# Nanobody design against an ASCH domain-containing protein

A tryptophan on a strand of the target, an ASCH domain-containing protein, is the landmark of this site. The site also takes in an acidic loop and a C-terminal tail that carries a second tryptophan, a tyrosine and a proline.

Target sequence: MLYFAAVRRIARMGSMQPELSWPFEGEVFPQGLLAVVQKTVSAGEFPALTVIHDDEGDWLVSDGVHDPNDGASKLRHLHHVVDLDPSLARLATMPPGHVAWRATRYDVWTIEEWTYPDE

Starting nanobody: QLQLVESGGGLVQPGGSLRLSCEASGFNVRLFPMYWYRQAPGKQRELVAFISLVGSTNYADSVKGRFTISRDNAKNTVYLQMNSLRPEDTAIYYCVTSIFRGLRYILYWGKGTPVTVSS

Predicted starting complex, target first:
């Protein structure tokens, strides 16, 4: 398992890192926060069109167009992805268990509840 | 409980048409990427068609112009319209979704529906 702000929760019932837990201070993504980023987005080839903040506190950024399983996703600092696409910045206030999606980079985000299917 | 149930397969002559259906339960097809895969006897599974959360579609080169993937969100159903069928399209066709979990996407498969193209 990759190390995240969430993994640091093991000792964190008195933790020194509250800024990495949602809700984020100042409504901005913390510098240390990691996300899984689809290759097409991290390479700057396509805009981010889908962002997931899941029930476990993990973040995924994808283009929502190409098969997310057809290429390596990379673990990246989320603030770096926001630097490439500032339209992501407002999603720092999206709670866990939600997805943001849009049809194009110029559309406003639609935010909906999102959870893993029960098996 | 997550389920993907394919139907509409059968025996058809070359040049004919079939429409496959995939009824999903336990999740909303609008919020997940959806796929059709196929596996011919003795062959590896191959991606046939993909429809993204935002409605973008992609196809394997071998089926472009002949197959169309579509989605009916109200019925929670995905379709594969197969036209100009050829004997090499003979396979078991699977409805598939991609689930983001544990910082990766994994595929969840339906039971499959067999398609035979033969005189």
């Amino acid at each position: 398992m990759l190390y995240f702000a969430a993994v640091r929760r093991i000792a964190r019932m008195g933790s020194m890192q509250p800024e990495l837990s949602w809700p984020f201070e100042g409504e901005v993504f913390p510098q240390g926060l990691l996300a899984v980023v689809q290759k097409t987005v991290s390479a700057g080839e396509f805009p981010a069109l889908t962002v997931i903040h899941d029930d476990e506190g993990d973040w995924l950024v994808s283009d929502g167009v190409h098969d997310p399983n057809d290429g390596a996703s990379k673990l990246r600092h989320l603030h770096h992805v926001v630097d490439l696409d500032p339209s992501l910045a407002r999603l720092a206030t999206m709670p866990p268990g939600h997805v943001a999606w849009r049809a194009t980079r110029y559309d406003v985000w639609t935010i909906e509840e999102w959870t893993y299917p029960d098996e | 409980q997550l389920q993907l149930v394919e139907s509409g397969g059968g025996l058809v002559q070359p040049g004919g048409s079939l429409r496959l259906s995939c009824e999903a339960s336990g999740f909303n097809v609008r919020l997940f990427p959806m796929y059709w895969y196929r596996q011919a006897p003795g062959k590896q599974r191959e991606l046939v068609a993909f429809i993204s959360l935002v409605g973008s579609t992609n196809y394997a080169d071998s089926v472009k112009g002949r197959f169309t993937i579509s989605r009916d969100n109200a019925k929670n159903t995905v379709y594969l319209q197969m036209n100009s069928l050829r004997p090499e399209d003979t396979a078991i066709y699977y409805c598939v979704t991609s689930i983001f979990r544990g910082l990766r996407y994994i595929l969840y498969w339906g039971k499959g529906t067999p398609v035979t193209v033969s005189s």

All structures and outcomes here are computed predictions, and none has been tested experimentally. Numbering is sequential along each chain and follows no antibody scheme.

In the starting model, binder L53 rests on the strand tryptophan, target W101. Binder P33, Y35 and F50 meet the loop around target D67 and P68, while binder F32 and residues 99 to 101 of CDR3 lie along the tail. Each variant is made from the running best, initially this design, and compared with it.

## The acidic loop and the tail

S52D changes a CDR2 serine that hydrogen-bonds to the backbone of target G64 and touches V65. Predicted binding is greatly reduced, and the model cannot place the nanobody with confidence. Aspartate lacks serine's donor hydroxyl and brings negative charge to an already acidic loop, either of which could explain the loss.

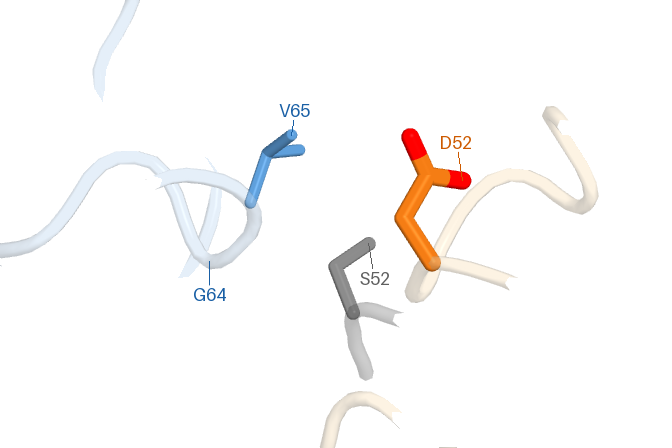
S52D beside target G64 and V65, with the old side chain gray, the new one orange and target residues blue. Dashes in these pictures mark polar contacts in a single prediction; a bond that most other predictions lack is treated as absent in the text.

P33G and R101K together replace a CDR1 proline lying against target P68 and a CDR3 arginine lying against target Y116. The pair is predicted to be severely damaging and yields no reliable pose. Glycine may loosen CDR1, and lysine lacks the flat guanidinium group that suits an aromatic neighbor, but their effects cannot be separated.

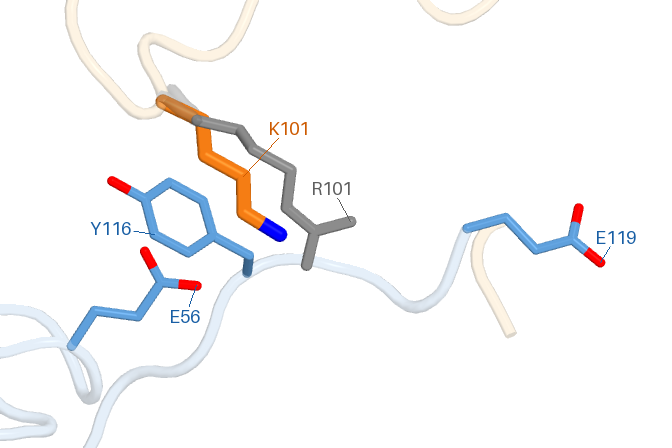
R101K with target E56, Y116 and E119.

The next variant combines R30H, at an arginine salt-bridged to target E112, with I99V, at an isoleucine touching target Y116 and P117. Predicted binding is improved, and this becomes the running best. Binder H30 hydrogen-bonds to E112 and also reaches target W101, while the valine keeps both tail contacts. Elsewhere, binder L31 meets target W114 and binder R101 pairs with target E119. Histidine may help by serving an acidic and an aromatic neighbor at once, though the valine could share the credit.

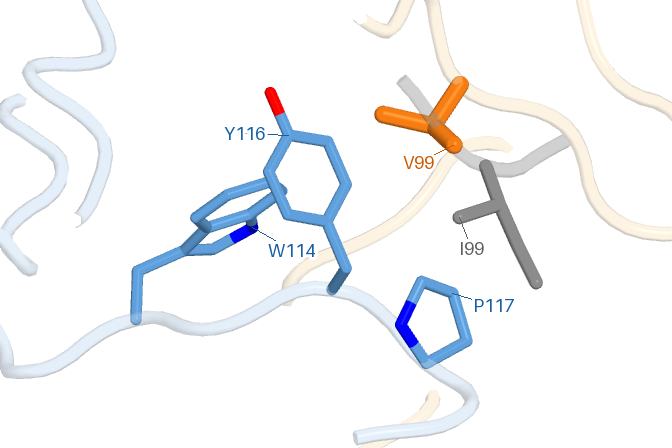
I99V with target W114, Y116 and P117.

G26L and F32G alter CDR1, where the glycine grazes target P117 and the phenylalanine lies against W114 and P117. This variant is expected to reduce affinity. Neither new residue keeps a steady contact, although binder L31 and L53 gain some on the target's strands. Removing an aromatic ring from the tail is a plausible cause.

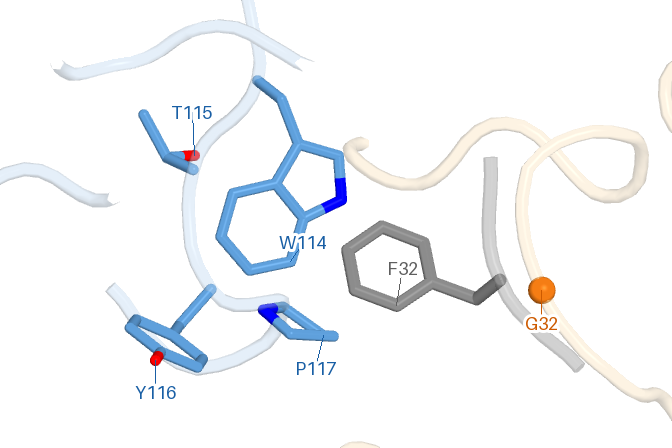
F32G with the target tail from W114 to P117.

## The strand surface and the neighboring loop

H30E and L53W change two binder residues that touch target W101, the histidine also bonding to E112. A large drop in affinity is predicted, with no dependable pose. Glutamate would face the like charge of E112, and tryptophan may be too bulky beside W101.

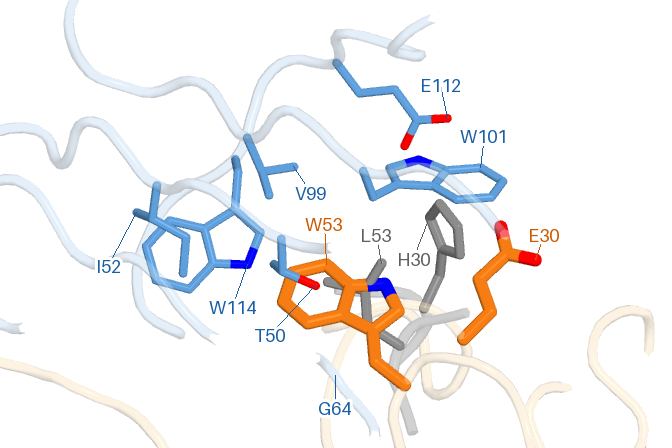
L53W and H30E with target T50, V99, W101 and E112.

S56G removes a side chain resting on target V65, and its partner Y105D replaces a ring resting on target P68 and N69. Together they are predicted to be highly damaging. The pose is uncertain, but trading aromatic packing for a carboxylate near target D67 seems a likely problem.

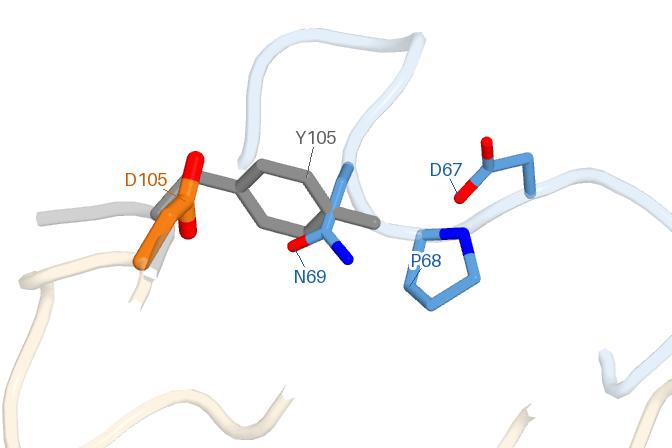
Y105D with target D67, P68 and N69.

S98Q lengthens a CDR3 serine that only brushes target P68 in the running best. Predicted binding is sharply reduced. The glutamine makes just a glancing contact with target N69, so the contacts do not explain the size of the loss. Space at the base of CDR3 may be limited.

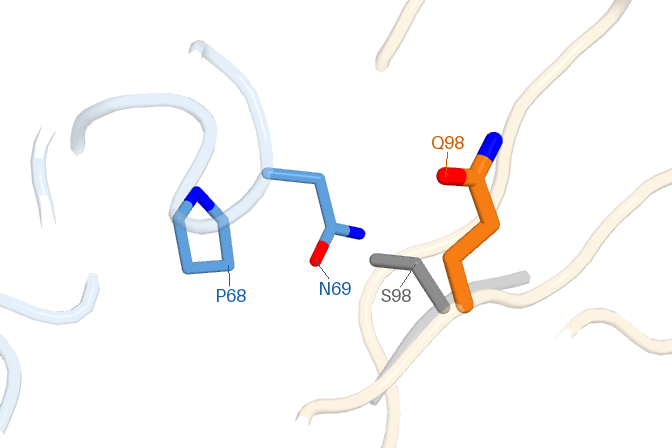
S98Q with target P68 and N69.

L53M and L103G replace two leucines, the first against target W101 and the second against target L75. The combination is predicted to be advantageous, and both substitutions are carried forward. Binder M53 spans target T50, V99 and W101, and neighboring binder V54 joins it on W101. Binder G103 has no steady partner, while binder L2 and G26 gain backbone hydrogen bonds to target D118. Flexible, unbranched methionine may follow the strand surface better than leucine, although its contribution is not isolated.

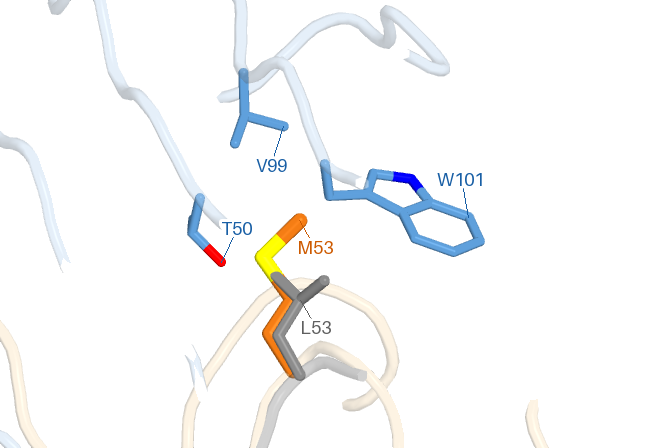
L53M with target T50, V99 and W101.

In the variant with F50L and R101D, the affected residues are a phenylalanine covering target H66, D67 and P68 and the arginine on target Y116. Expected affinity falls steeply, and no confident placement emerges. Leucine probably covers less of the loop, and aspartate may be repelled by target E56 and E119.

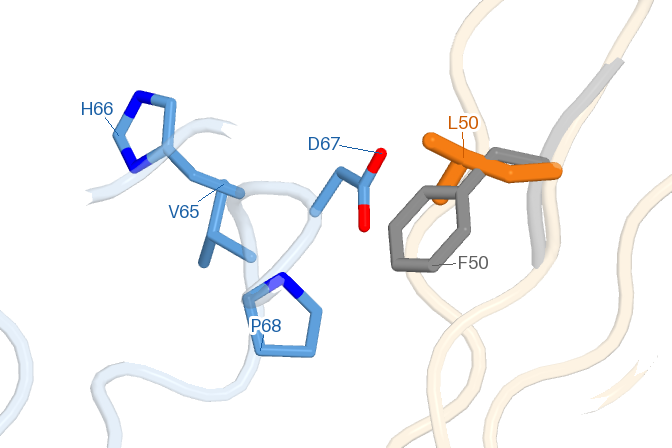
F50L, laid onto the earlier design's pose, with target V65, H66, D67 and P68.

## CDR1, CDR2 and the two tryptophans

H30R restores arginine in place of the histidine on target W101 and E112, while S98A trims a serine in light contact with target P68 and N69. Predicted binding is reduced. The arginine regains its salt bridge to E112 but does not pack against W101, and the alanine only skims N69. This fits a preference for histidine's dual contact, though the missing serine hydroxyl may also matter.

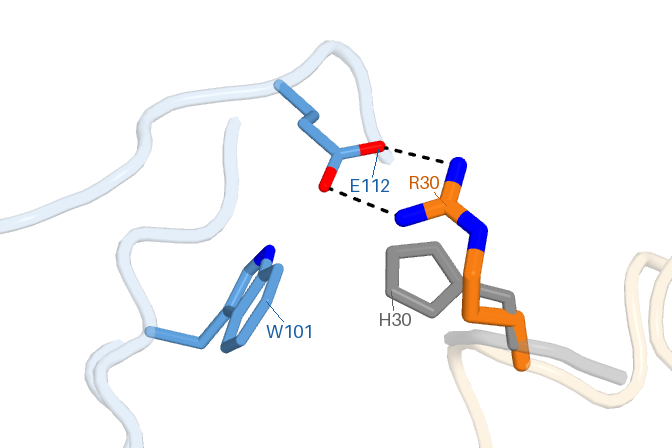
H30R with target W101 and E112.

H30I changes that same histidine, and F32R replaces the ring on target W114 and P117. The model predicts severe damage and settles on no trustworthy pose. Isoleucine's side chain cannot hydrogen-bond to target E112, and arginine may be a poor match for the nonpolar surface that phenylalanine covers.

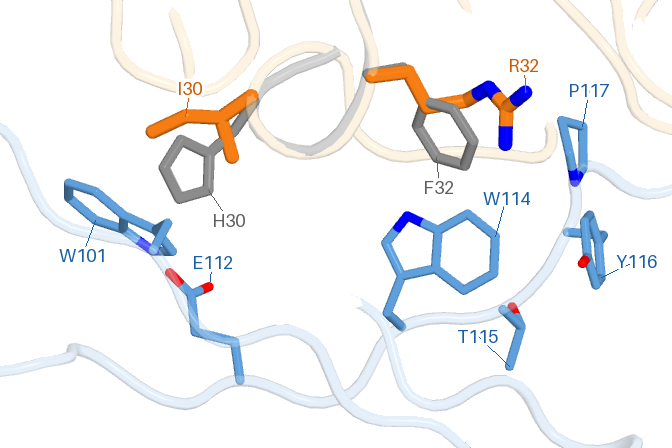
F32R and H30I, laid onto the earlier design's pose, with target W101, E112, W114 and P117.

L31F enlarges a leucine that both packs against target W114 and makes a backbone hydrogen bond to it. It comes with R101H, at the arginine on target Y116. This variant is expected to reduce affinity greatly, and its pose is unresolved. Phenylalanine might crowd the backbone bond, while histidine gives up arginine's reach and most of its charge.

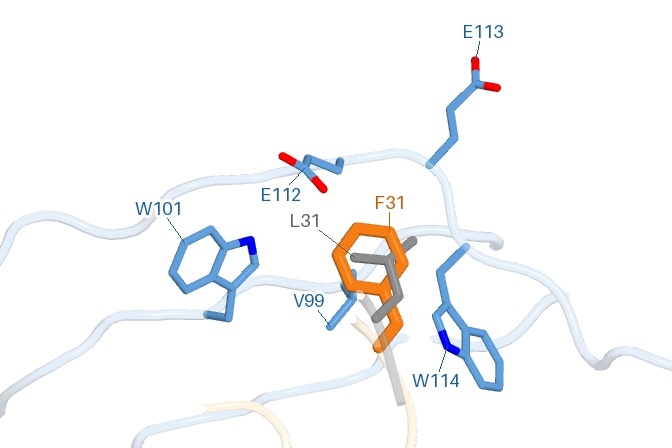
L31F with target V99, W101, E112 and W114.

F50V and V54Y redistribute bulk within CDR2, where the phenylalanine covers target H66 to P68 and the valine touches target L49, G64 and W101. Predicted binding is much reduced, without a reliable arrangement of the chains. The pair could leave a gap over the loop and overfill the space beside W101.

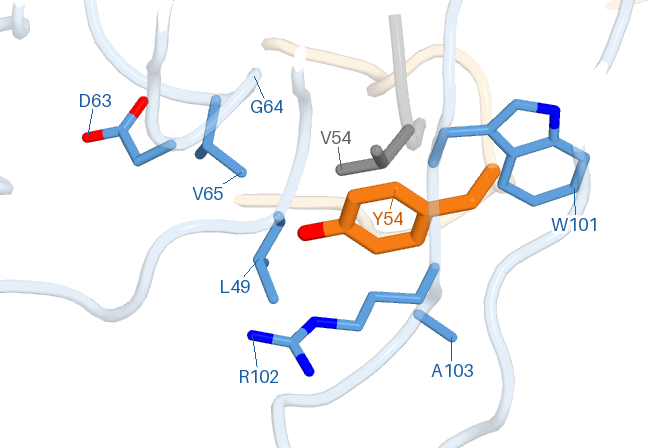
V54Y with target L49, G64 and W101.

## CDR3 and the surrounding contacts

L107E puts an acid in place of a CDR3 leucine that lightly touches target N69. It is expected to enhance affinity and joins the running best. The glutamate has no steady target contact itself. However, binder S98 now hydrogen-bonds to N69 through both backbone and side chain, and binder Y108 meets target P117, while binder Y105 leaves target P68. The benefit appears indirect, perhaps because a polar, solvent-facing residue lets CDR3 settle differently.

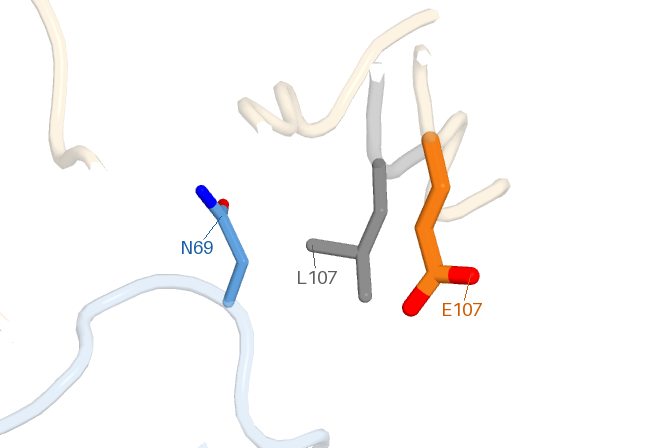
L107E with target N69.

H30F, made alone, exchanges the histidine on target W101 and E112 for a nonpolar ring. The substitution is predicted to be very damaging, leaving no credible pose. An aromatic ring is apparently not enough here: histidine's smaller size or its hydrogen bond to E112 probably matters.

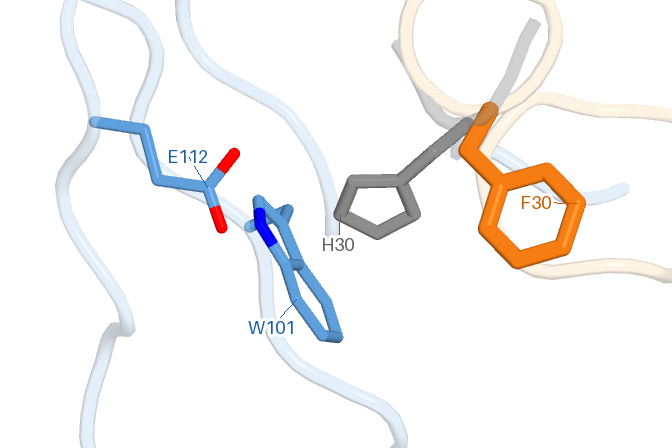
H30F with target W101 and E112.

V99Y and R101G alter the grip of CDR3 on the tail. The valine touches target Y116 and P117, and the arginine lies on Y116 while forming salt bridges with target E56 and E119. Predicted binding is strongly reduced, and the pose shifts. The tyrosine contacts target I52, P68 and W114, and the glycine hardly reaches the target. Binder F100 loses target V36 and L60 and its backbone bond to Y116. New contacts, including a salt bridge from binder R104 to target D55, seemingly cannot make up for the disrupted tail interface.

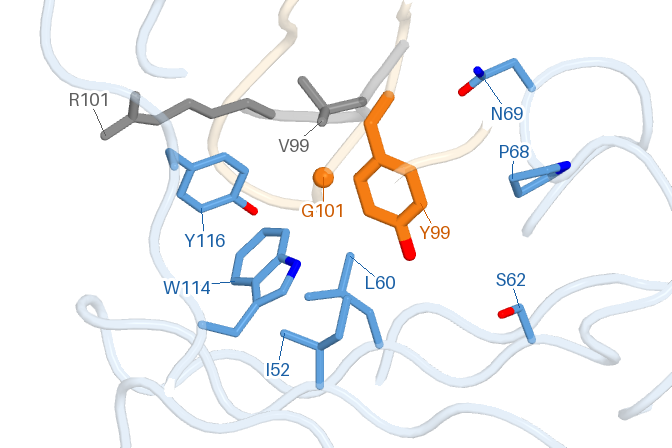
V99Y and R101G with target I52, L60, P68, W114 and Y116.

F32Y adds a hydroxyl to the ring on target W114 and P117, and M53P replaces the methionine across target T50, V99 and W101. A large loss of affinity is expected, and the nanobody's position becomes uncertain. Either a buried hydroxyl or a proline-constrained CDR2 could be responsible.

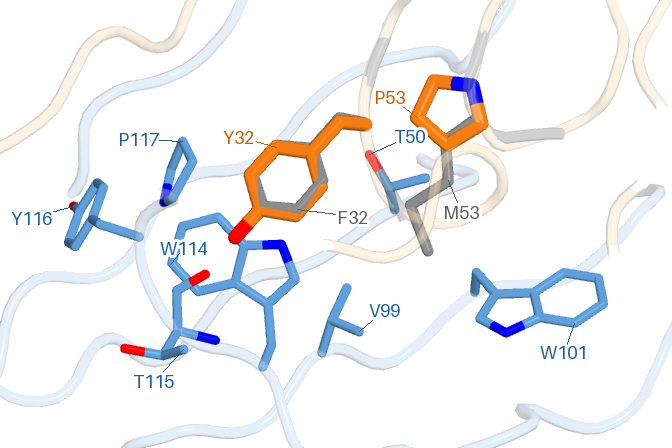
M53P and F32Y, laid onto the earlier design's pose, with target T50, V99, W101, W114 and P117.

M53P on its own changes that strand-contacting methionine while leaving binder F32 in place. It too is predicted to be severely damaging, with no dependable pose. Proline is thus sufficient for the loss, probably because it lacks methionine's reach and restricts the backbone. The effect of F32Y remains unknown.

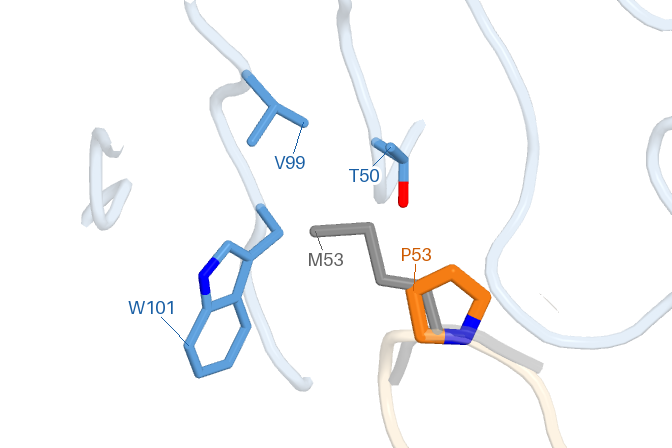
M53P with target T50, V99 and W101.

G103W and Y105S move aromatic bulk along CDR3, changing a glycine that grazes target F4 and a tyrosine on target N69 and G71. Predicted binding is reduced. The tryptophan reaches target V36 and L75, but the serine only brushes N69, and binder P33 loses target P68. The new packing may be worth less than the loop contacts given up.

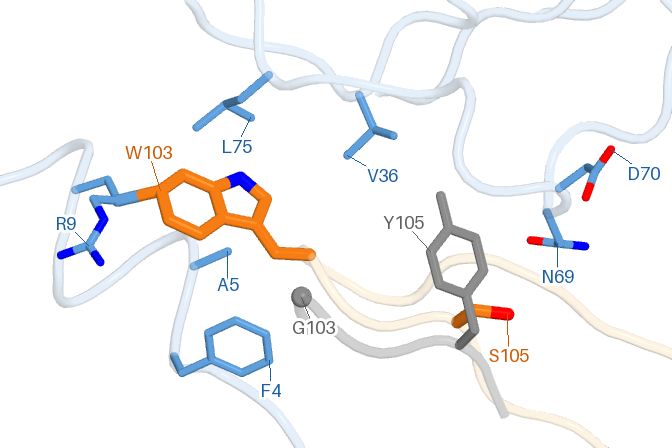
G103W and Y105S with target F4, V36, N69 and L75.

## The whole interface

The overall best design carries R30H, L53M, I99V, L103G and L107E. Its predicted binding is greatly improved over the start, and its interface is modelled with confidence.

Final nanobody: QLQLVESGGGLVQPGGSLRLSCEASGFNVHLFPMYWYRQAPGKQRELVAFISMVGSTNYADSVKGRFTISRDNAKNTVYLQMNSLRPEDTAIYYCVTSVFRGGRYIEYWGKGTPVTVSS

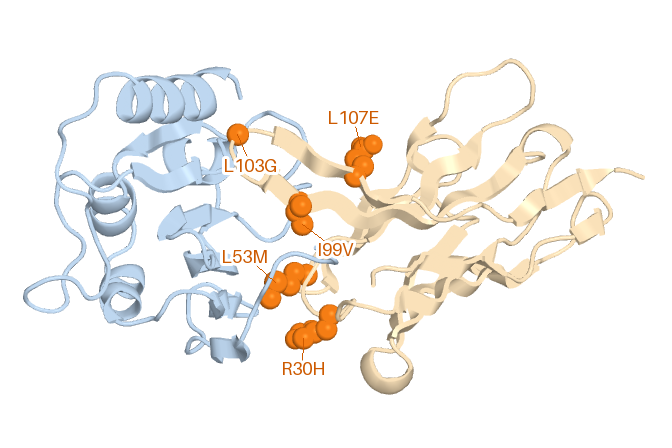
The final complex, with the target pale blue, the binder pale orange and side chains that differ from the start as orange spheres.

On the strands, the predictions favor histidine at binder position 30, touching target W101 while bonding to E112, and a flexible nonpolar side chain such as methionine at binder 53, with valine beside it. Along the tail, they favor binder L31 and F32 against target W114, and a compact valine at binder 99 against target Y116 and P117. They also favor keeping binder F100, with its backbone bond to Y116, and an arginine at binder 101 that can reach target E56 and E119.

Over the acidic loop, the favored design retains binder P33, the aromatic Y35, F50 and Y105, and small hydrogen-bonding serines at 52 and 98. Glutamate is preferred to leucine at binder 107, and 103 appears to need no side chain.

The clearest substitutions to avoid are S52D, S98Q, H30F and M53P, each predicted to be very damaging alone. Paired variants argue, less directly, against acids at binder 30, 101 or 105, against removing the rings at 32, 50 or 105, and against large aromatics at 31, 53, 54 or 99.